A binder for this site on an ArsR family transcriptional regulator from Euryarchaeota has to satisfy two kinds of chemistry at once. The target's helices display aliphatic and aromatic side chains among arginines, lysines and amides, so covering nonpolar surface also means approaching groups that prefer water. Nothing here is measured experimentally: structures and binding effects alike are computational predictions.

Target sequence: MDKEESLKIRQEWLEKIKKEGKLKDSAKDNRIILTALQNPARREMIKFIGISNKKSLEEVKERFKPDLIQAELNLNILEKALFIKKVEEDGVVFYTITPFGEAYL

Starting minibinder, 76 residues: MKTIDEIAEVLAKVKKGPTEEDFFQFHRLTFKALDEIDEEKAAAGSKLELKEVARNLQQVNELIPSFLQTLEDFAN

A model of the two together, with the target as the first chain:
């Protein structure tokens, strides 16, 4: 995907998220985002999920197994920071990378 | 480290009047810098190399609150 198409997709997604009230570009929103990035395990999760743009909860748990409880907490933090999105398909929980998270890959 | 210099440049732009793109660039460069620092730490084989890693990390950790404080200052 070329840079201009990727930028357009991200900008359209950001406008949607702002209309939904999930991002206001305030100091608080920026703090949530930057705090999420400061943890190396969370950055690795973004990259791991970004490899195929989709990972099941079980795949994430297996990859980060020594910190299983922490993995679920980190996924929640990443979702609140808008790097990933939880989706459910046929009763199975998956995480997808957002255009916001994809831009860091 | 070049990525840290780029973060500082974006912060200088933010201090003159932040734009939405500046927020994104600050986040992106911070992600990149922290990853590069983690890689440098994993590859470090000497005390000098570890001191450089610690210095780079401290620079990033100082830039983040400066950015957040700048945003709060513009909100007033």
């Amino acid at each position: 995907m070329d840079k201009e198409e990727s930028l357009k997709i991200r900008q359209e997604w950001l406008e949607k998220i702002k209309k939904e009230g999930k991002l206001k570009d305030s100091a608080k929103d920026n703090r949530i985002i930057l705090t999420a990035l400061q943890n190396p395990a969370r950055r690795e999760m973004i990259k791991f999920i970004g490899i195929s743009n989709k990972k099941s909860l079980e795949e994430v748990k297996e990859r980060f197994k020594p910190d299983l409880i922490q993995a679920e907490l980190n996924l929640n933090i990443l979702e609140k920071a808008l790097f990933i999105k939880k989706v459910e398909e046929d009763g199975v929980v998956f995480y997808t990378i957002t255009p916001f998270g994809e831009a860091y890959l | 480290m070049k990525t840290i210099d780029e973060i500082a440049e974006v912060l200088a732009k933010v201090k003159k009047g932040p734009t939405e793109e500046d927020f994104f660039q600050f986040h992106r460069l911070t992600f990149k810098a922290l990853d590069e620092i983690d890689e440098e730490k994993a590859a470090a084989g000497s005390k000098l190399e570890l001191k450089e890693v610690a210095r780079n990390l401290q620079q990033v950790n100082e830039l983040i609150p400066s950015f957040l404080q700048t945003l709060e200052d513009f909100a007033n």

The binder meets the target through its second and third helices. Each mutant is built on, and compared with, the best design so far, called the incumbent, which at first is the starting design.

The I64E, E72D mutant is predicted to associate far less readily than the incumbent and is set aside. On the incumbent's third helix, Ile64 rests against target Leu34 and Gln38, while Glu72 touches target Ala27 and forms a salt bridge with Arg31. The mutant cannot be placed reliably. A carboxylate beside a leucine and a shorter reach toward the arginine are both plausible costs.

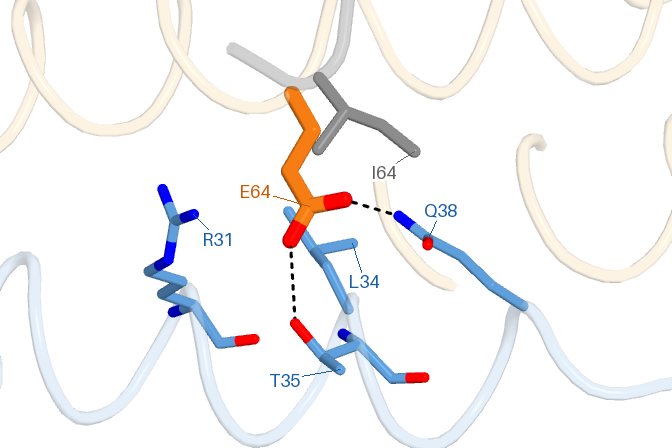
I64E near target Arg31, Leu34, Thr35 and Gln38, with the old side chain gray, the new one orange and target residues blue. Here and below, any dashes link polar atoms that lie close in one sampled model; the text goes by what most predictions agree on, which may be fewer bonds.

Carrying F23R and F67S, the binder is severely impaired in predicted binding, so the incumbent stays. Binder Phe23, on the second helix, lies against target Asp25, and binder Phe67, on the third, covers target Asn30 and Leu34. Arginine could in principle pair with the aspartate, but no dependable complex emerges. Serine probably leaves too little side chain to cover the leucine.

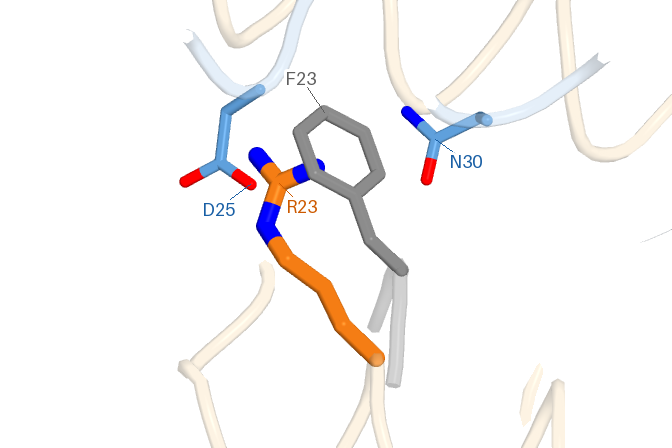
F23R beside target Asp25 and Asn30.

For F31V with N61E, the model expects binding to fall steeply, and neither is kept. Binder Phe31 reaches from the second helix to target Leu37, Arg43, Ile46, Lys47 and Tyr104, whereas Asn61 on the third only grazes target Gln38. The mutant's bound arrangement is uncertain. Shrinking such a well-surrounded ring seems the likelier cause, though the pair does not isolate it.

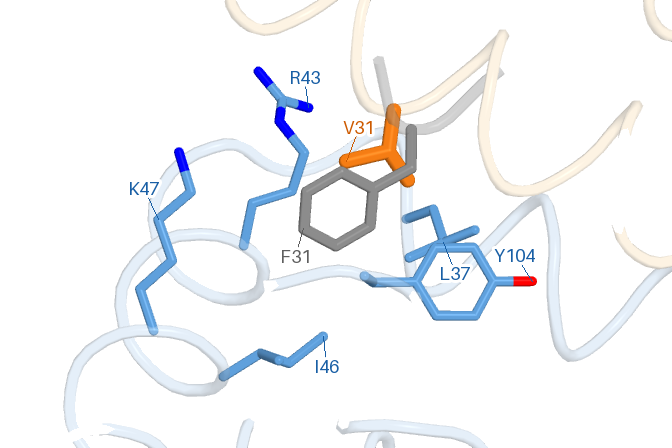
F31V among target Leu37, Arg43, Ile46, Lys47 and Tyr104.

With L34F and D35N, predicted binding moves in no clear direction, and the incumbent stands. On the second helix, binder Leu34 contacts target Gln38 and Arg43, with a backbone hydrogen bond to the latter. Phenylalanine loses that bond but adds target Leu37. Binder Asn35 replaces the aspartate's salt bridges to target Arg43 and Lys47 with packing and a hydrogen bond at Lys47, and binder Phe31 picks up target Leu105. Added nonpolar contact may offset the lost charge pairing.

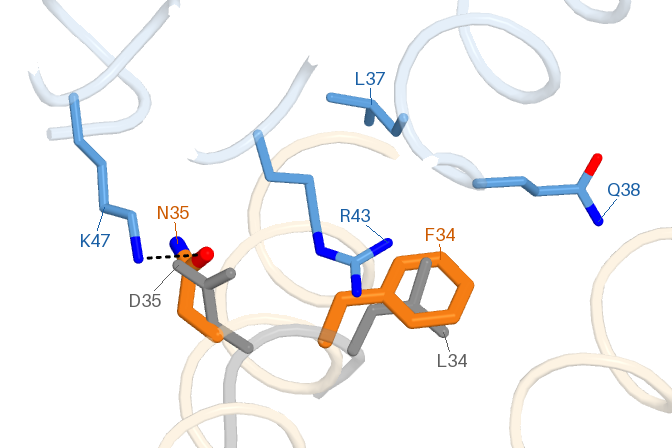
L34F and D35N with target Leu37, Gln38, Arg43 and Lys47.

The F23N, L71Y mutant is modelled to associate about as readily as the incumbent and is not carried forward. Binder Asn23 gives up the ring's contact with target Asp25 and hydrogen bonds to Asn30. On the third helix, Tyr71 keeps the leucine's contact with target Ala27 but exchanges Asn30 for Asp25. The two positions effectively swap partners, which may explain the even result.

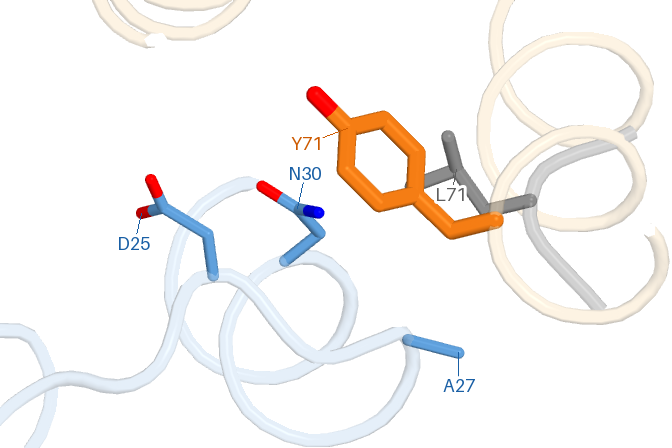
L71Y near target Asp25, Ala27 and Asn30.

Carrying F26M and F67V, the binder is greatly impaired in computed binding, and the pair is dropped. The incumbent's Phe26 and Phe67 converge on target Leu34 from different helices, with Phe67 also touching target Asn30. The mutant has no trustworthy placement. Both replacements are nonpolar, which suggests that size or shape matters at one or both positions.

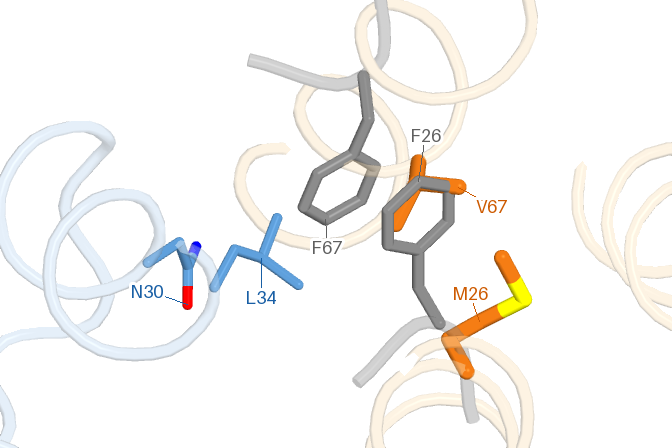
F67V and F26M around target Asn30 and Leu34.

For F23L with F24R, binding is expected to drop sharply, leaving the incumbent in place. Binder Phe23 touches only target Asp25, but its neighbour Phe24 nestles against target Arg10, Ala103 and Tyr104. The model does not settle on a complex for the mutant. A reasonable inference is that arginine both removes aromatic packing and brings positive charge toward target Arg10.

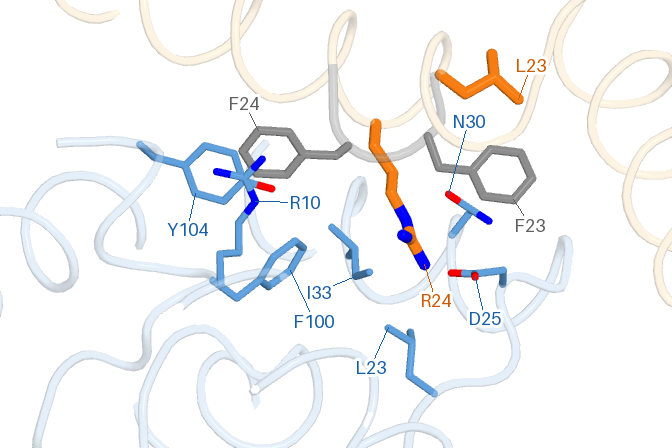
F24R and F23L laid onto the earlier design's pose, near target Arg10, Asp25, Asn30, Phe100 and Tyr104.

With F23Q and T30V, the direction of predicted binding is upward, and this mutant becomes the incumbent. Binder Gln23 trades the ring's contact with target Asp25 for a hydrogen bond to Asn30. Further along the second helix, Val30 touches target Leu34 as threonine does, but with a methyl in place of the hydroxyl. Each side chain appears better matched to its partner. Asparagine at binder position 23 also bonds to target Asn30 without a net gain, so that bond may not be the whole explanation.

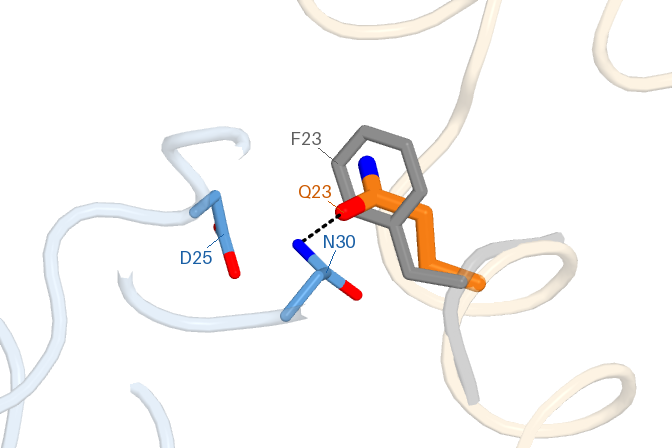
F23Q beside target Asp25 and Asn30.

The R28Q, V30F mutant is predicted to associate about as readily as the new incumbent, which is retained. Binder Gln28 stays against target Tyr104, like the arginine, and adds a hydrogen bond to the backbone of target Ala103. Binder Phe30 extends beyond target Leu34 to Leu37 and Gln38. Elsewhere, binder Glu21 loses its salt bridge to target Arg10, and binder Phe24 and Phe31 leave target Tyr104 and Ile46, respectively. These gains and losses may cancel.

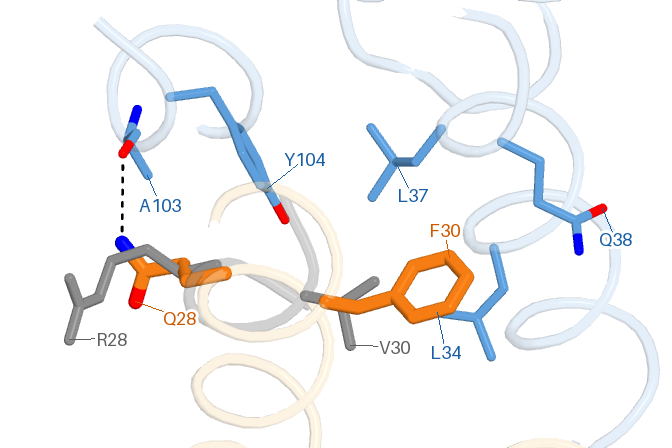
V30F and R28Q with target Leu34, Leu37, Gln38, Ala103 and Tyr104.

Carrying F31E and L34Q, the binder is heavily impaired in modelled binding, and both are discarded. In the incumbent, Phe31 sits among target Leu37, Ile46, Tyr104, Arg43 and Lys47, and binder Leu34 leans on target Gln38 and Arg43. The nearby positive charges might seem to invite glutamate, yet no credible bound geometry results. This patch probably needs nonpolar cover more than another countercharge.

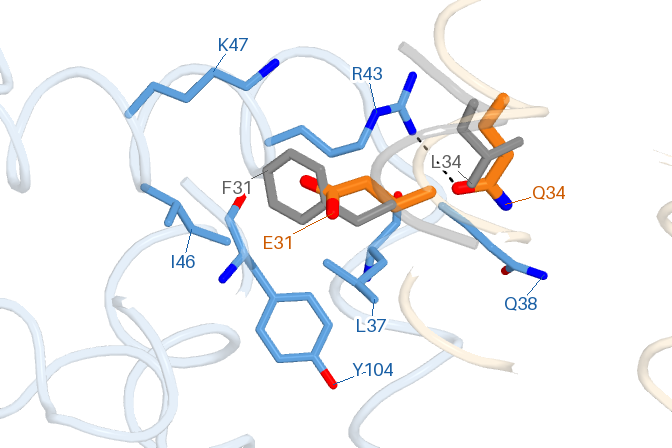
F31E and L34Q among target Leu37, Gln38, Arg43, Ile46, Lys47 and Tyr104.

For V30F with L68E, the model expects binding to fall a long way, so the incumbent remains. Binder Phe30 again spans target Leu34, Leu37 and Gln38. On the third helix, Glu68 replaces leucine's packing against target Asn30, Arg31 and Leu34 with a hydrogen bond to Asn30 and a salt bridge to Arg31. Binder Gln23 loses its own bond to Asn30, and binder Glu20 and Phe24 lose packing with target Lys18 and Tyr104. Since V30F is tolerated alongside R28Q, suspicion falls mainly on L68E, despite its new polar contacts.

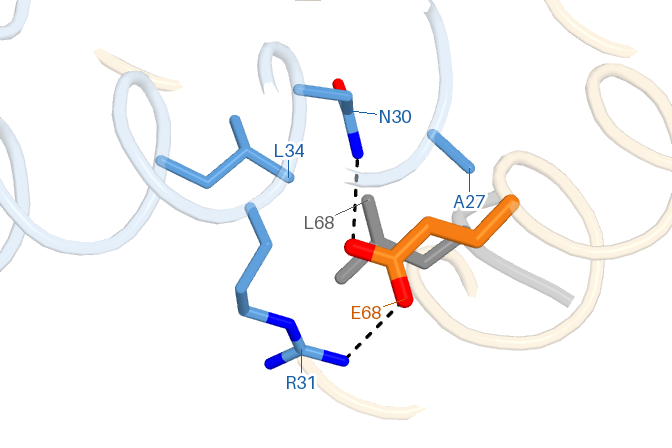
L68E near target Ala27, Asn30, Arg31 and Leu34.

With H27V and D35S, computed binding moves upward, and both substitutions join the incumbent. On the second helix, Val27 keeps the histidine's contacts with target Leu34 and Tyr104 while giving up Ile33 and a hydrogen bond to Asn30. Binder Ser35 hydrogen bonds to target Lys47 in place of the salt bridges to Arg43 and Lys47. Binder Glu20 no longer sits near the like charge of target Asp25, although its packing with Lys18 goes too, as does that of binder Leu34 with target Gln38. The contacts, mostly losses, do not readily explain the gain; a lower cost of stripping water from polar groups is one possibility.

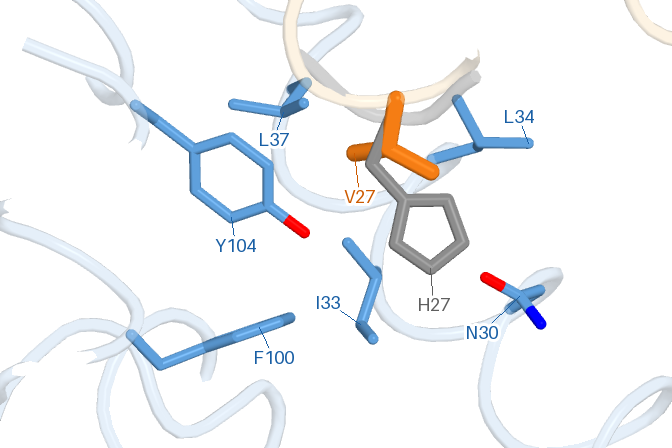
H27V among target Asn30, Ile33, Leu34, Leu37, Phe100 and Tyr104.

The F31I, L68D mutant is expected to associate much less readily than the incumbent and goes no further. The binder shifts on the target. Its Ile31 keeps target Leu37 and Tyr104 but exchanges Arg43, Ile46, Lys47 and Leu105 for Phe83 and Ala103. Binder Asp68 pairs with target Arg31 at the expense of leucine's packing on Asn30, Arg31 and Leu34. Binder Arg28 also leaves target Tyr104, and Ser35 loses its bond to target Lys47. Either substitution could be unseating the helices.

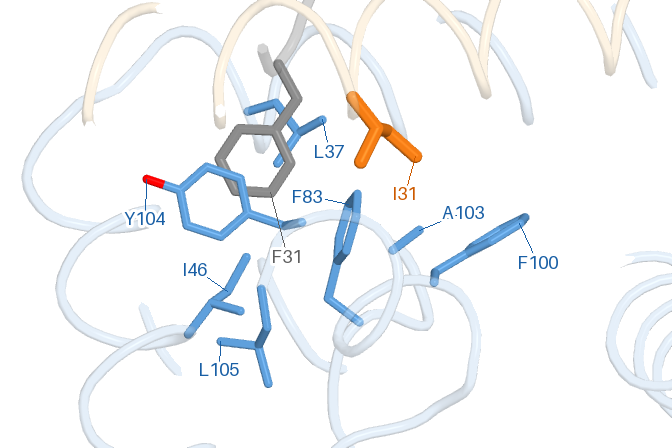
F31I with target Leu37, Ile46, Phe83, Ala103, Tyr104 and Leu105.

Carrying F26W and F67L, the binder is strongly impaired in predicted binding, and the incumbent is unchanged. Both original phenylalanines touch target Leu34, and binder Phe67 also meets target Asn30, but neither replacement holds a stable contact with the target. Enlarging one side chain while trimming the other apparently fails to reproduce the fit of the paired rings.

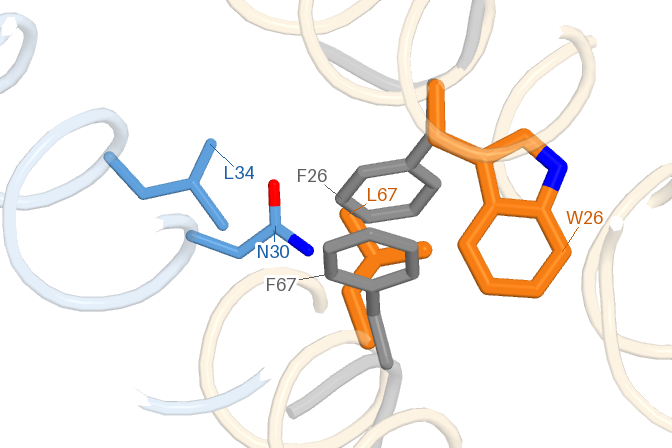
F67L and F26W around target Asn30 and Leu34.

For R28L with L34W, the model expects binding to rise, making this mutant the incumbent. Binder Leu28 keeps the contact with target Tyr104 without arginine's charge. Binder Trp34 spreads across target Leu37, Gln38 and Arg43, where the preceding leucine reaches only Arg43. Meanwhile binder Phe26 leaves target Leu34, and binder Phe31 leaves target Ile46 and Lys47. The broad indole may cover this surface well, but phenylalanine reaches the same residues in an earlier mutant with no net gain, so removing a positive charge near a basic site may also contribute.

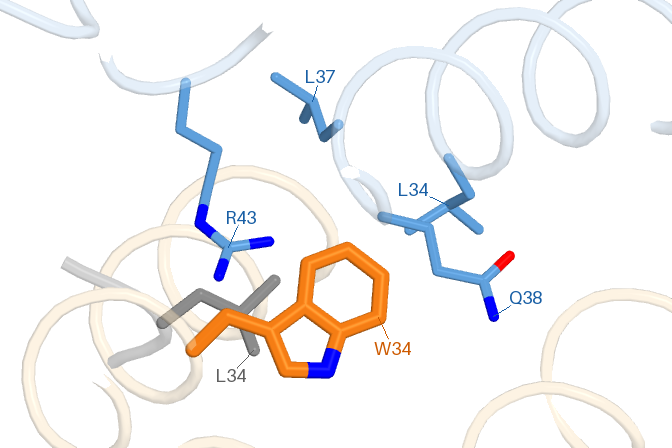
L34W beside target Leu34, Leu37, Gln38 and Arg43.

With V27M and S35E, the predicted direction of binding is downward, and neither is adopted. Binder Met27 adds target Asn30 and Ile33 to valine's contact with Leu34. Where serine now only brushes target Arg43 and Lys47, binder Glu35 forms salt bridges to both, but lies close to target Glu44. Binder Glu20 likewise approaches target Asp25, while binder Glu21, Phe24 and Trp34 lose target Arg10, Tyr104 and Arg43, respectively. The longer side chains seem to win local contacts at the expense of the wider fit.

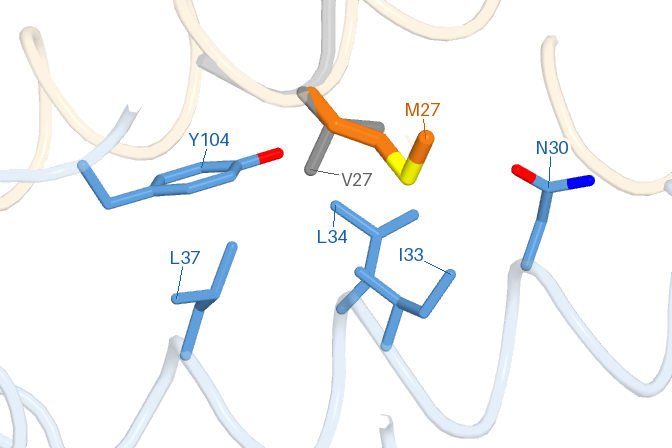
V27M among target Asn30, Ile33, Leu34, Leu37 and Tyr104.

The V10I, F31K mutant is computed to associate less readily than the incumbent and is not kept. Position 10, on the binder's first helix, makes no lasting target contact with either side chain. Binder Lys31 retains the ring's partners, target Leu37, Arg43 and Tyr104, and hydrogen bonds to the Tyr104 backbone. Binder Val27 gains target Tyr104, while Trp34 loses target Arg43. Lysine's methylenes may partly imitate the ring, with its charge a likely liability beside the arginine.

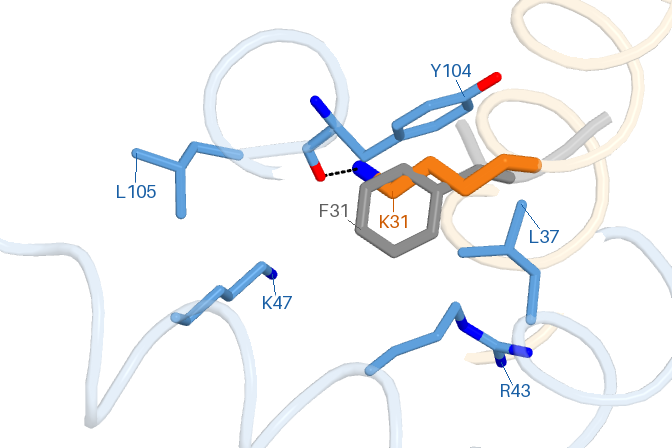
F31K near target Leu37, Arg43, Lys47, Tyr104 and Leu105.

The best design of the series carries F23Q, H27V, R28L, T30V, L34W and D35S, all on the second helix. Its predicted binding is far better than that of the start, and its interface is modelled with confidence.

Final sequence: MKTIDEIAEVLAKVKKGPTEEDQFQFVLLVFKAWSEIDEEKAAAGSKLELKEVARNLQQVNELIPSFLQTLEDFAN

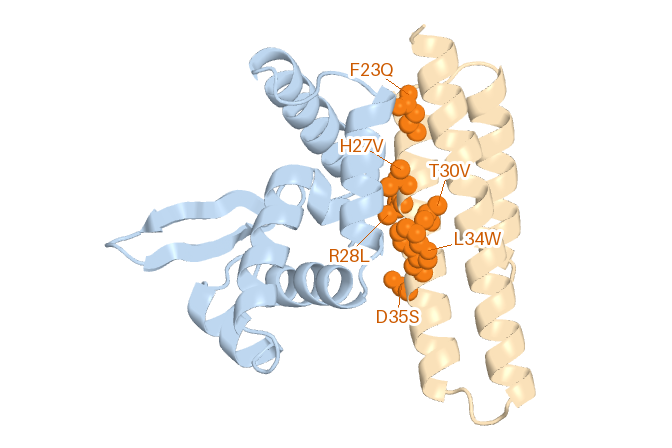
The whole final complex, with the target pale blue, the binder pale orange and side chains that differ from the start as orange spheres.

Against this target, the predictions favor a closely fitted nonpolar face over target Leu34, Leu37 and Tyr104. On the binder, that means phenylalanine at 24 against target Arg10, Phe100, Ala103 and Tyr104, at 31 against Leu37, Arg43 and Tyr104, and at 67 against Asn30 and Leu34. Compact valines at binder positions 27 and 30 meet target Leu34, leucine at 28 meets Tyr104, and tryptophan at 34 covers Leu37, Gln38 and Arg43. Binder Leu68 and Leu71 complete the packing around target Asn30.

Polar contacts surround this face in the favored design. Binder Gln23 hydrogen bonds to target Asn30, and binder Glu20, Glu21, Asp38 and Glu72 pair with target Lys18, Arg10, Arg43 and Arg31, respectively, while a small neutral serine suffices at binder position 35. Because the substitutions come in pairs, preferences at single positions remain inferences. With that caution, the predictions argue against replacing the binder's rings at 24, 31 or 67, putting acids at 64 or 68, or lengthening 27 and 35 together, and they suggest that a new salt bridge is poor compensation for lost packing.